# Recognition of a bacterial metallo-beta-lactamase domain by a minibinder

The binder covers a surface of short helices and loops, bordered by a piece of strand, on a bacterial metallo-beta-lactamase domain-containing protein. Aromatic and small nonpolar side chains lie here among charged groups and accessible backbone. The binder itself has 65 residues.

Target sequence: MDTVLCTHLHVDHVGWNTMRVDGRWVPTFPNARYLFGRSEWEHWSRELPGPDRDARDDSVRPVLDSGLADLVATNHRITGEVSLQPTPGHTPGHVSVCIASRGEAAVITGDLMHHPVQCAEPDWANRFDVDPHAARRTRRAFLERCSNRSVLVLGTHFATPTGGHIVRDGAVWRFQTGSSSG

Starting binder sequence: MTYEEFKEIFSGFDKSDEFIENYDSATIDGNKLTIDKRKSKNGRTKTYKLSDETAELFKELLEER

This is the structural model for those sequences.
């Protein structure tokens, strides 16, 4: 494992960064570089409620203390084909993952959306959005950017089928999979 | 998605909360969701025209009921 990336630092996205060994939290992948968004870390380094504080202290801080982390910009390029895109709102430093190869493109959303219905209901907020207004703006901008393009959208939390394309539907959008396109 | 997942993720905002508050009385016919707001200040029935995707979600949530 050469590189580990977190789209943001909520507990459900960082838990595999560390494991418990001899009463200590240590990096699960000691030979990897861990990429955390700088602005995301700045948000999470403040005082936090219990579960988020625990995730920071158990799953993020030990990686930083081990010297394995790089704090990167939200538009960081990991390779020629893999880069980050800022998609703030769910958390301040939230990023999506852009993959482009041989004229084809895909985006792993992270938590800018949690269900395909949010293409048709782009203003439906997630209860866990740190800034619901920014999250709504980010989601609408994302949907607009992906509409009318051959960009495969992979929803991190979507049920199968997780991949599809964004198509315009009047004033909103829909998530089109290969099995039900009309 | 289950109704409990829907509540966990989408509660706390006017549009989703309206459905949640009236879950027992809501009905759907095609792409038309009808909500009976007898508990509301005005006690009125509302009907919403939905996209196919939104209607499919609400049908799934109501089938669980």
């Amino acid at each position: 494992m050469d590189t580990v990336l977190c789209t943001h630092l909520h507990v459900d996205h960082v838990g595999w960064n560390t494991m418990r060994v001899d009463g200590r939290w240590v990096p699960t992948f000691p030979n990897a570089r861990y990429l955390f968004g700088r602005s995301e870390w700045e948000h999470w380094s403040r005082e936090l409620p219990g579960p988020d504080r625990d995730a920071r202290d158990d799953s993020v801080r030990p990686v930083l203390d081990s010297g394995l982390a790089d704090l990167v910009a939200t538009n960081h390029r990991i390779t020629g084909e893999v880069s980050l895109q800022p998609t703030p709102g769910h958390t301040p430093g939230h990023v999506s993952v852009c993959i482009a190869s041989r004229g084809e493109a895909a985006v792993i959303t992270g938590d800018l959306m949690h269900h395909p219905v949010q293409c048709a209901e782009p203003d439906w907020a997630n209860r866990f959005d740190v800034d619901p207004h920014a999250a709504r703006r980010t989601r609408r901008a994302f949907l607009e950017r992906c509409s009318n393009r051959s960009v495969l959208v992979l929803g991190t939390h979507f049920a199968t089928p997780t991949g599809g394309h964004i198509v315009r539907d009047g004033a909103v959008w829909r998530f089109q999979t290969g099995s039900s396109s009309g | 998605m289950t109704y409990e997942e829907f509540k966990e993720i989408f509660s706390g905002f006017d549009k989703s909360d309206e459905f949640i508050e009236n879950y027992d009385s809501a009905t759907i016919d095609g792409n038309k969701l009808t909500i009976d707001k007898r508990k509301s200040k005005n006690g009125r029935t509302k009907t919403y025209k939905l996209s196919d995707e939104t209607a499919e979600l609400f049908k799934e949530l109501l089938e669980e009921r």

The covered surface runs from target His114 to Phe128, with Arg174 and Phe175 on the adjoining strand. All structures and outcomes described here are computed predictions, and none comes from experiment. Each step mutates the binder and is compared with the parent, the best design up to that point.

## 1. Phenylalanine 10 to methionine

Binder Phe10, in the loop after helix 1, rests against target His115, Val117, Gln118 and Trp124. Mutation to methionine is predicted to impair binding severely, and the parent is kept. The variant cannot be placed reliably on the target. A flexible thioether probably cannot fill this site as a broad, rigid ring does.

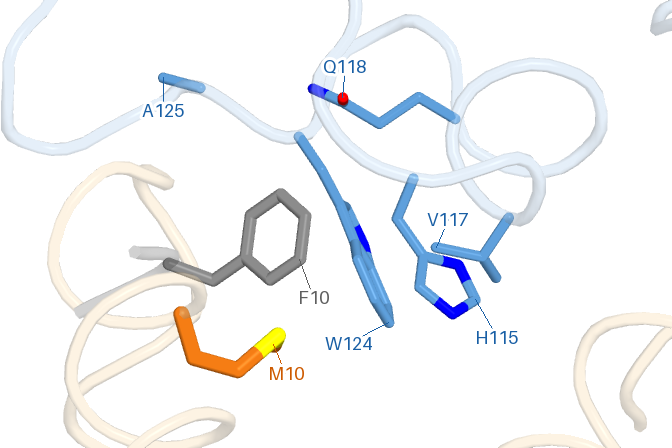
Phenylalanine 10 to methionine, overlaid on the parent's pose, with the old side chain gray, the new one orange, and target His115, Val117, Gln118 and Trp124 blue. The close-ups each come from a single predicted structure, whose polar contacts are dashed; the text goes by what most predictions agree on, which may be fewer bonds.

## 2. Glutamate 8 to asparagine

In helix 1, binder Glu8 lies against target Phe128 and makes a backbone hydrogen bond to Arg127. With asparagine, predicted binding is essentially unchanged, so glutamate stays. Asn8 keeps these contacts and adds a hydrogen bond to Arg127, which may only repay the cost of displacing water.

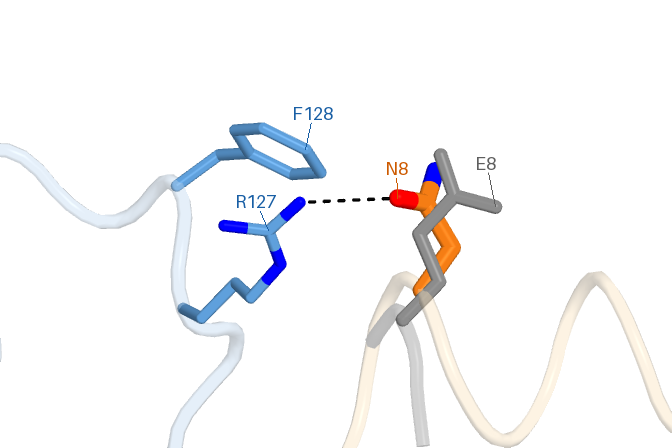
Glutamate 8 to asparagine, beside target Arg127 and Phe128.

## 3. Glutamate 8 to leucine

The same glutamate, next to target Arg127 and Phe128, becomes nonpolar. The variant ranks about level with the parent and is set aside. Leu8 still meets Phe128 but lacks the backbone hydrogen bond, suggesting that neither this bond nor the negative charge is essential.

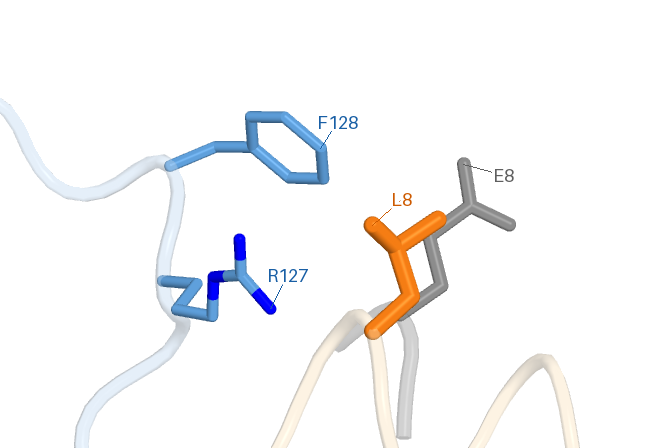
Glutamate 8 to leucine, beside target Arg127 and Phe128.

## 4. Glutamate 8 to glutamine

Glutamine is a neutral counterpart of the glutamate that contacts target Arg127 and Phe128. The mutation is predicted to be harmless, without a gain, and Glu8 remains. Gln8 only grazes those residues. Taken together, the substitutions suggest that this side chain contributes little.

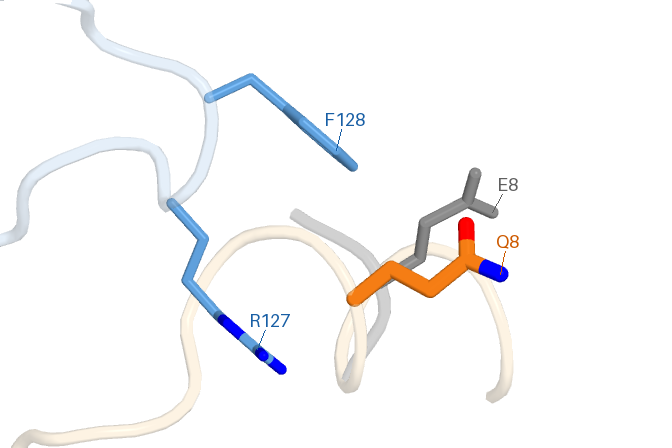
Glutamate 8 to glutamine, beside target Arg127 and Phe128.

## 5. Serine 11 to threonine and glutamate 53 to glutamine

Binder Ser11, in a loop, just brushes target Arg127. Binder Glu53, in helix 3, lies against target Ala120 and Arg174 and hydrogen-bonds to the backbone of Phe175. Predicted binding is improved, and the double mutant becomes the parent.

Thr11 touches Arg127 as lightly as serine did, while Gln53 keeps the Arg174 and Phe175 contacts and leaves Ala120. The contacts do not explain the gain. A branched threonine might steady the loop, or a neutral amide might be easier to bury, but neither mutation is tested alone.

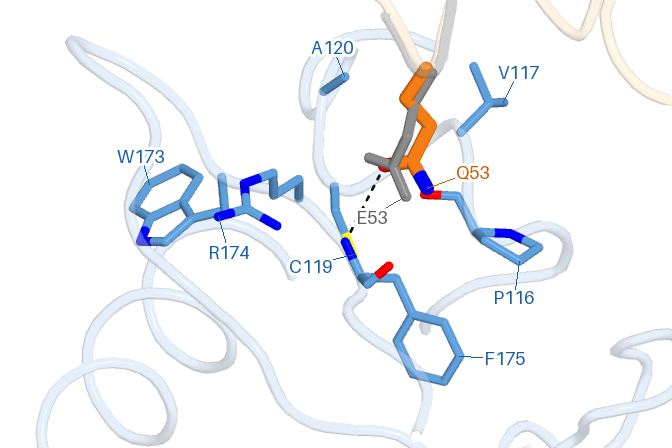
Glutamate 53 to glutamine, near target Ala120, Arg174 and Phe175.

## 6. Isoleucine 9 to methionine

At the end of helix 1, the backbone of binder Ile9 hydrogen-bonds to that of target Arg127. Methionine makes no appreciable difference to predicted binding and is not adopted. Met9 keeps this bond, reaches target His114 and adds a backbone hydrogen bond to Asn126. Binder Glu8 meanwhile loses contact with target Phe128, so gains and losses may cancel.

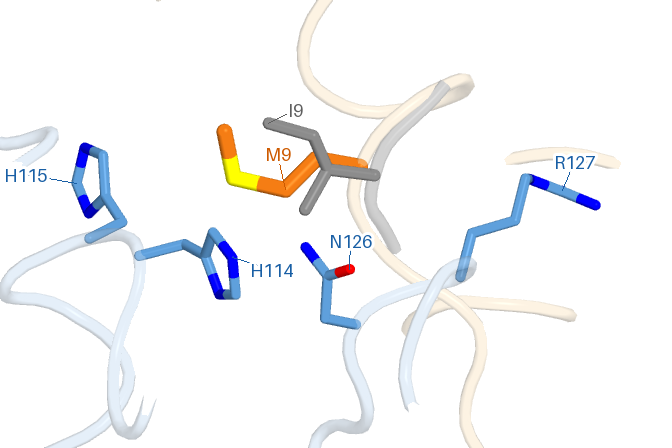
Isoleucine 9 to methionine, near target His114, Asn126 and Arg127.

## 7. Glutamine 53 to threonine

Binder Gln53 contacts target Arg174 and hydrogen-bonds to the Phe175 backbone. The shorter threonine ranks about the same, and glutamine is retained. Thr53 gives up those interactions and settles against target Val117 and Ala120. Nonpolar packing can apparently substitute for the link to the strand.

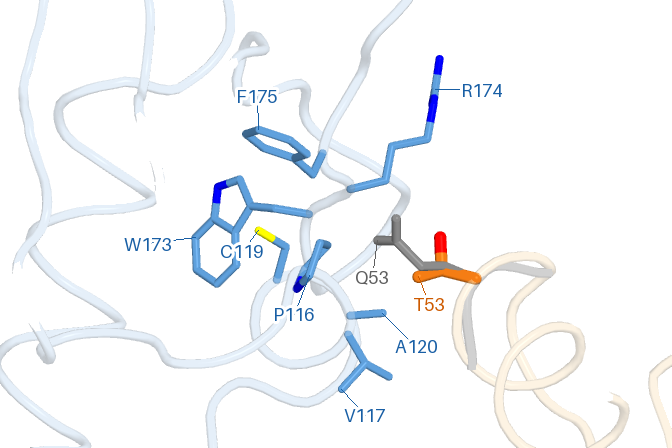
Glutamine 53 to threonine, among target Val117, Ala120, Arg174 and Phe175.

## 8. Serine 16 to isoleucine

Binder Ser16, in helix 2, has no lasting contact with the target. Isoleucine is predicted to boost binding and is carried forward. Ile16 reaches target Trp124, and binder Lys7 gains a backbone hydrogen bond to target Arg127. The likely benefit is that a larger hydrocarbon side chain covers indole surface that a small hydroxyl leaves exposed.

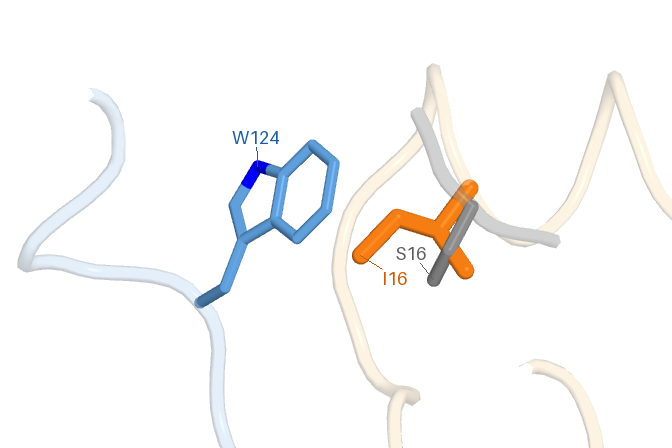
Serine 16 to isoleucine, beside target Trp124.

## 9. Isoleucine 20 to valine

Farther along helix 2, binder Ile20 sits clear of the target. Shortening it to valine leaves predicted binding much as it was, and the parent stands. Val20 is also out of reach of the target. Binder Phe13 loses its contact with target Ala125, apparently at little cost.

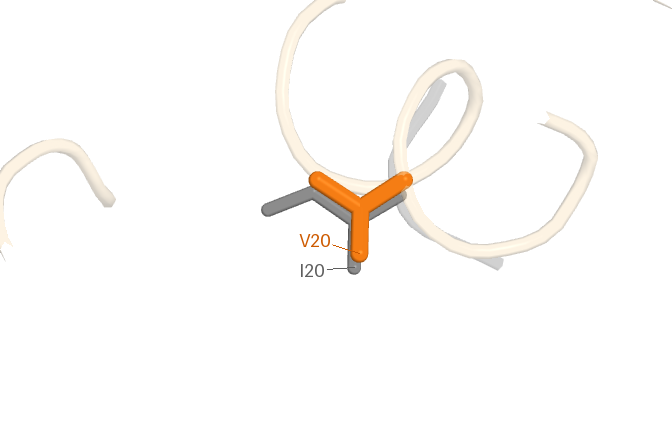
Isoleucine 20 to valine, with no target residue close enough to show.

## 10. Threonine 11 to leucine and phenylalanine 13 to tyrosine

In the current parent, binder Thr11 leans on target Arg127 and hydrogen-bonds to Ala125, backbone to backbone. Binder Phe13, in the same loop, covers target Asp123, Trp124 and Ala125. The pair is predicted to be neither helpful nor harmful and is not kept.

Leu11 preserves the threonine's contacts. Tyr13 gains a hydrogen bond to the Asp123 backbone but no longer covers Ala125. This may be an even trade, although opposing effects of the two mutations cannot be excluded.

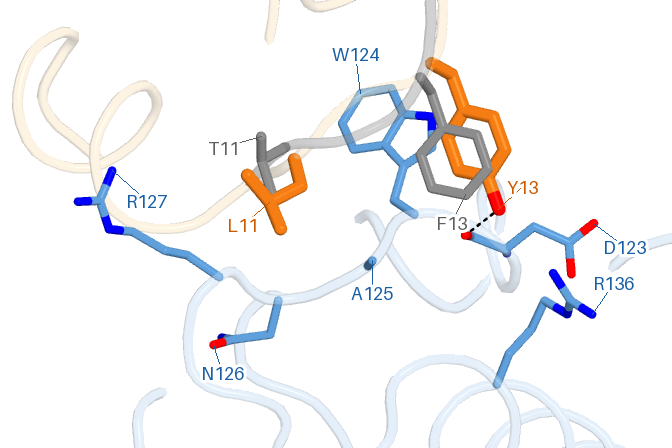
Threonine 11 to leucine and phenylalanine 13 to tyrosine, along target Asp123, Trp124, Ala125 and Arg127.

## 11. Lysine 32 to isoleucine

Binder Lys32 lies on strand 2, away from the interface. Predicted binding is about the same with isoleucine, so lysine stays. Ile32 finds no partner on the target, which probably explains the result. Elsewhere, binder Glu8 parts from target Phe128, and binder Phe13 from target Ala125, without evident penalty.

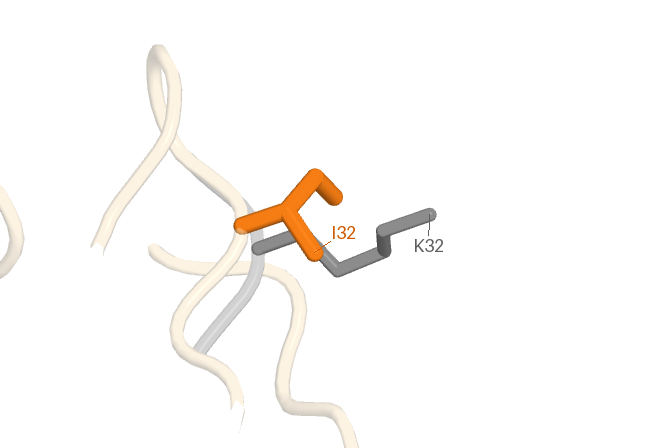
Lysine 32 to isoleucine, with no target residue near enough to be drawn.

## 12. Leucine 57 to phenylalanine

From helix 3, binder Leu57 presses on target Val117 and Trp124. The phenylalanine variant ranks alongside the parent and does not replace it. The ring extends the contact to target His115, but binder Lys7 and Glu8 lose backbone hydrogen bonds to target Arg127, and binder Phe10 loses touch with Val117. The added bulk may displace as much as it contributes.

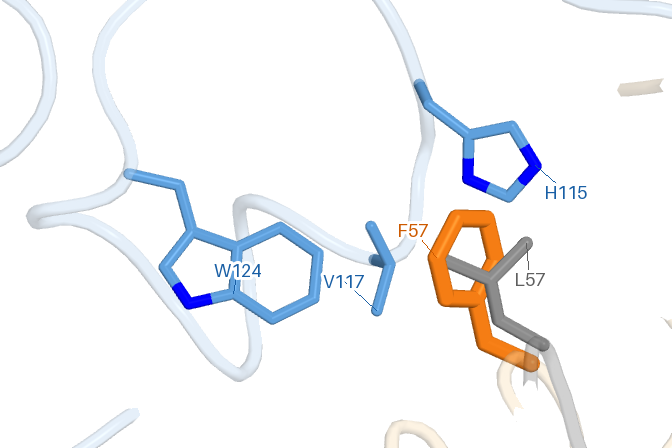
Leucine 57 to phenylalanine, facing target His115, Val117 and Trp124.

## 13. Phenylalanine 13 to serine

This mutation removes the binder ring that lies across target Asp123, Trp124 and Ala125. It is predicted to improve binding, and the variant becomes the parent.

Ser13 only skims Trp124, while binder Thr11 gains packing against Ala125. A small polar residue may let the loop settle more comfortably than an aromatic ring allows, though the contacts offer only a partial explanation. A side chain can touch the target extensively and still not be the best choice.

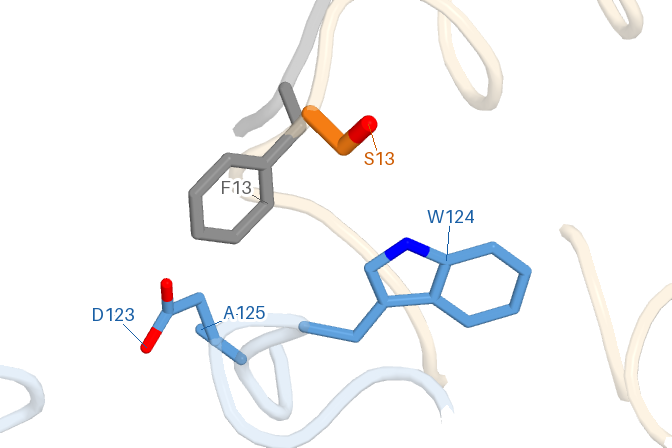
Phenylalanine 13 to serine, beside target Asp123, Trp124 and Ala125.

## 14. Isoleucine 9 to methionine

The mutation of step 6 returns in a parent where binder Ile9 already touches target His114, besides bonding to the Arg127 backbone. Predicted binding is again effectively unchanged, and isoleucine is kept. Met9 retains these contacts and adds the backbone hydrogen bond to target Asn126. The Arg127 bond, common to both residues, may matter more than the choice of side chain.

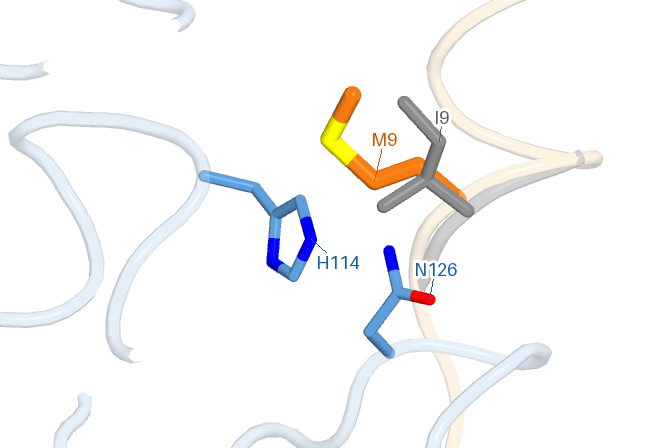
Isoleucine 9 to methionine, near target His114 and Asn126.

## 15. Lysine 15 to isoleucine

Binder Lys15, in helix 2, forms a salt bridge with target Glu121 and lies along Trp124. Isoleucine is predicted to be harmless but offers no advantage, so lysine remains. Ile15 keeps the Trp124 contact without the salt bridge. Ion pairs near water often yield little net energy, and nonpolar contact may be the more useful role here.

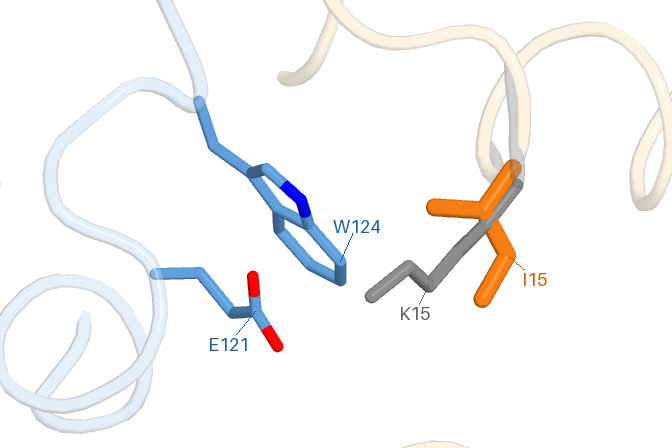
Lysine 15 to isoleucine, beside target Glu121 and Trp124.

## 16. Serine 51 to methionine and threonine 54 to tyrosine

Binder Ser51, in the loop before helix 3, scarcely reaches target Ala120. Binder Thr54, within that helix, fits against target Val117, Glu121 and Trp124 and hydrogen-bonds to Glu121. Predicted binding is sharply reduced, and both mutations are discarded.

Met51 spreads over target Ala120, Asp169 and Arg174. Tyr54 abandons Glu121 and Trp124, contacts target Pro116, Val117, Ala120 and Arg174, and hydrogen-bonds to the backbones of Pro116 and Phe175. Binder Gln53 loses Arg174, binder Leu57 trades Trp124 for target His115, and binder Ser13 gains contact with Trp124. The larger side chains plausibly push helix 3 out of its seat despite their new contacts, but the loss cannot be assigned to either alone.

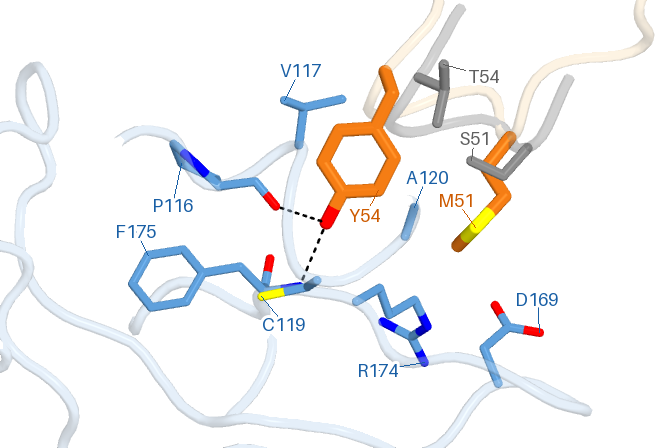
Serine 51 to methionine and threonine 54 to tyrosine, near target Pro116, Val117, Ala120, Asp169, Arg174 and Phe175.

## The resulting design and the target's preferences

The best design is the one from step 13, which ranks far better than the start. It carries serine 11 to threonine, phenylalanine 13 to serine, serine 16 to isoleucine and glutamate 53 to glutamine.

Final binder sequence: MTYEEFKEIFTGSDKIDEFIENYDSATIDGNKLTIDKRKSKNGRTKTYKLSDQTAELFKELLEER

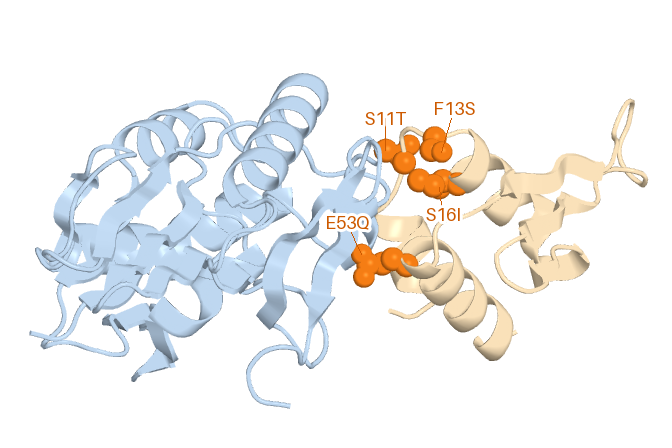
The final complex, with the target pale blue, the binder pale orange, and side chains that differ from the start as orange spheres.

The predictions favor nonpolar cover around target Trp124 and Val117. Binder Phe10 appears central, and Phe6, Lys15, Ile16, Thr54, Leu57 and Phe58 join it around the tryptophan. An aromatic ring is favored at binder position 10 and a hydrophobic side chain such as isoleucine at 16, while 57 accepts leucine or phenylalanine and 15 need not be charged.

Along the target loop, the favored design makes backbone hydrogen bonds from binder positions 7, 9 and 10 to target Arg127, and from 11 to target Ala125. Position 8 is permissive, 9 takes isoleucine or methionine, and 13 ranks better with a small serine than with phenylalanine. Binder Thr11 and Gln53 are favored as a pair, with threonine an equal alternative at 53.

The predictions argue against exchanging the ring at binder position 10 for a flexible chain, and against enlarging 51 and 54 together, where a compact Thr54 hydrogen-bonds to target Glu121. They give little reason to add hydrogen bonds at the rim, especially at the expense of the fit around target Trp124.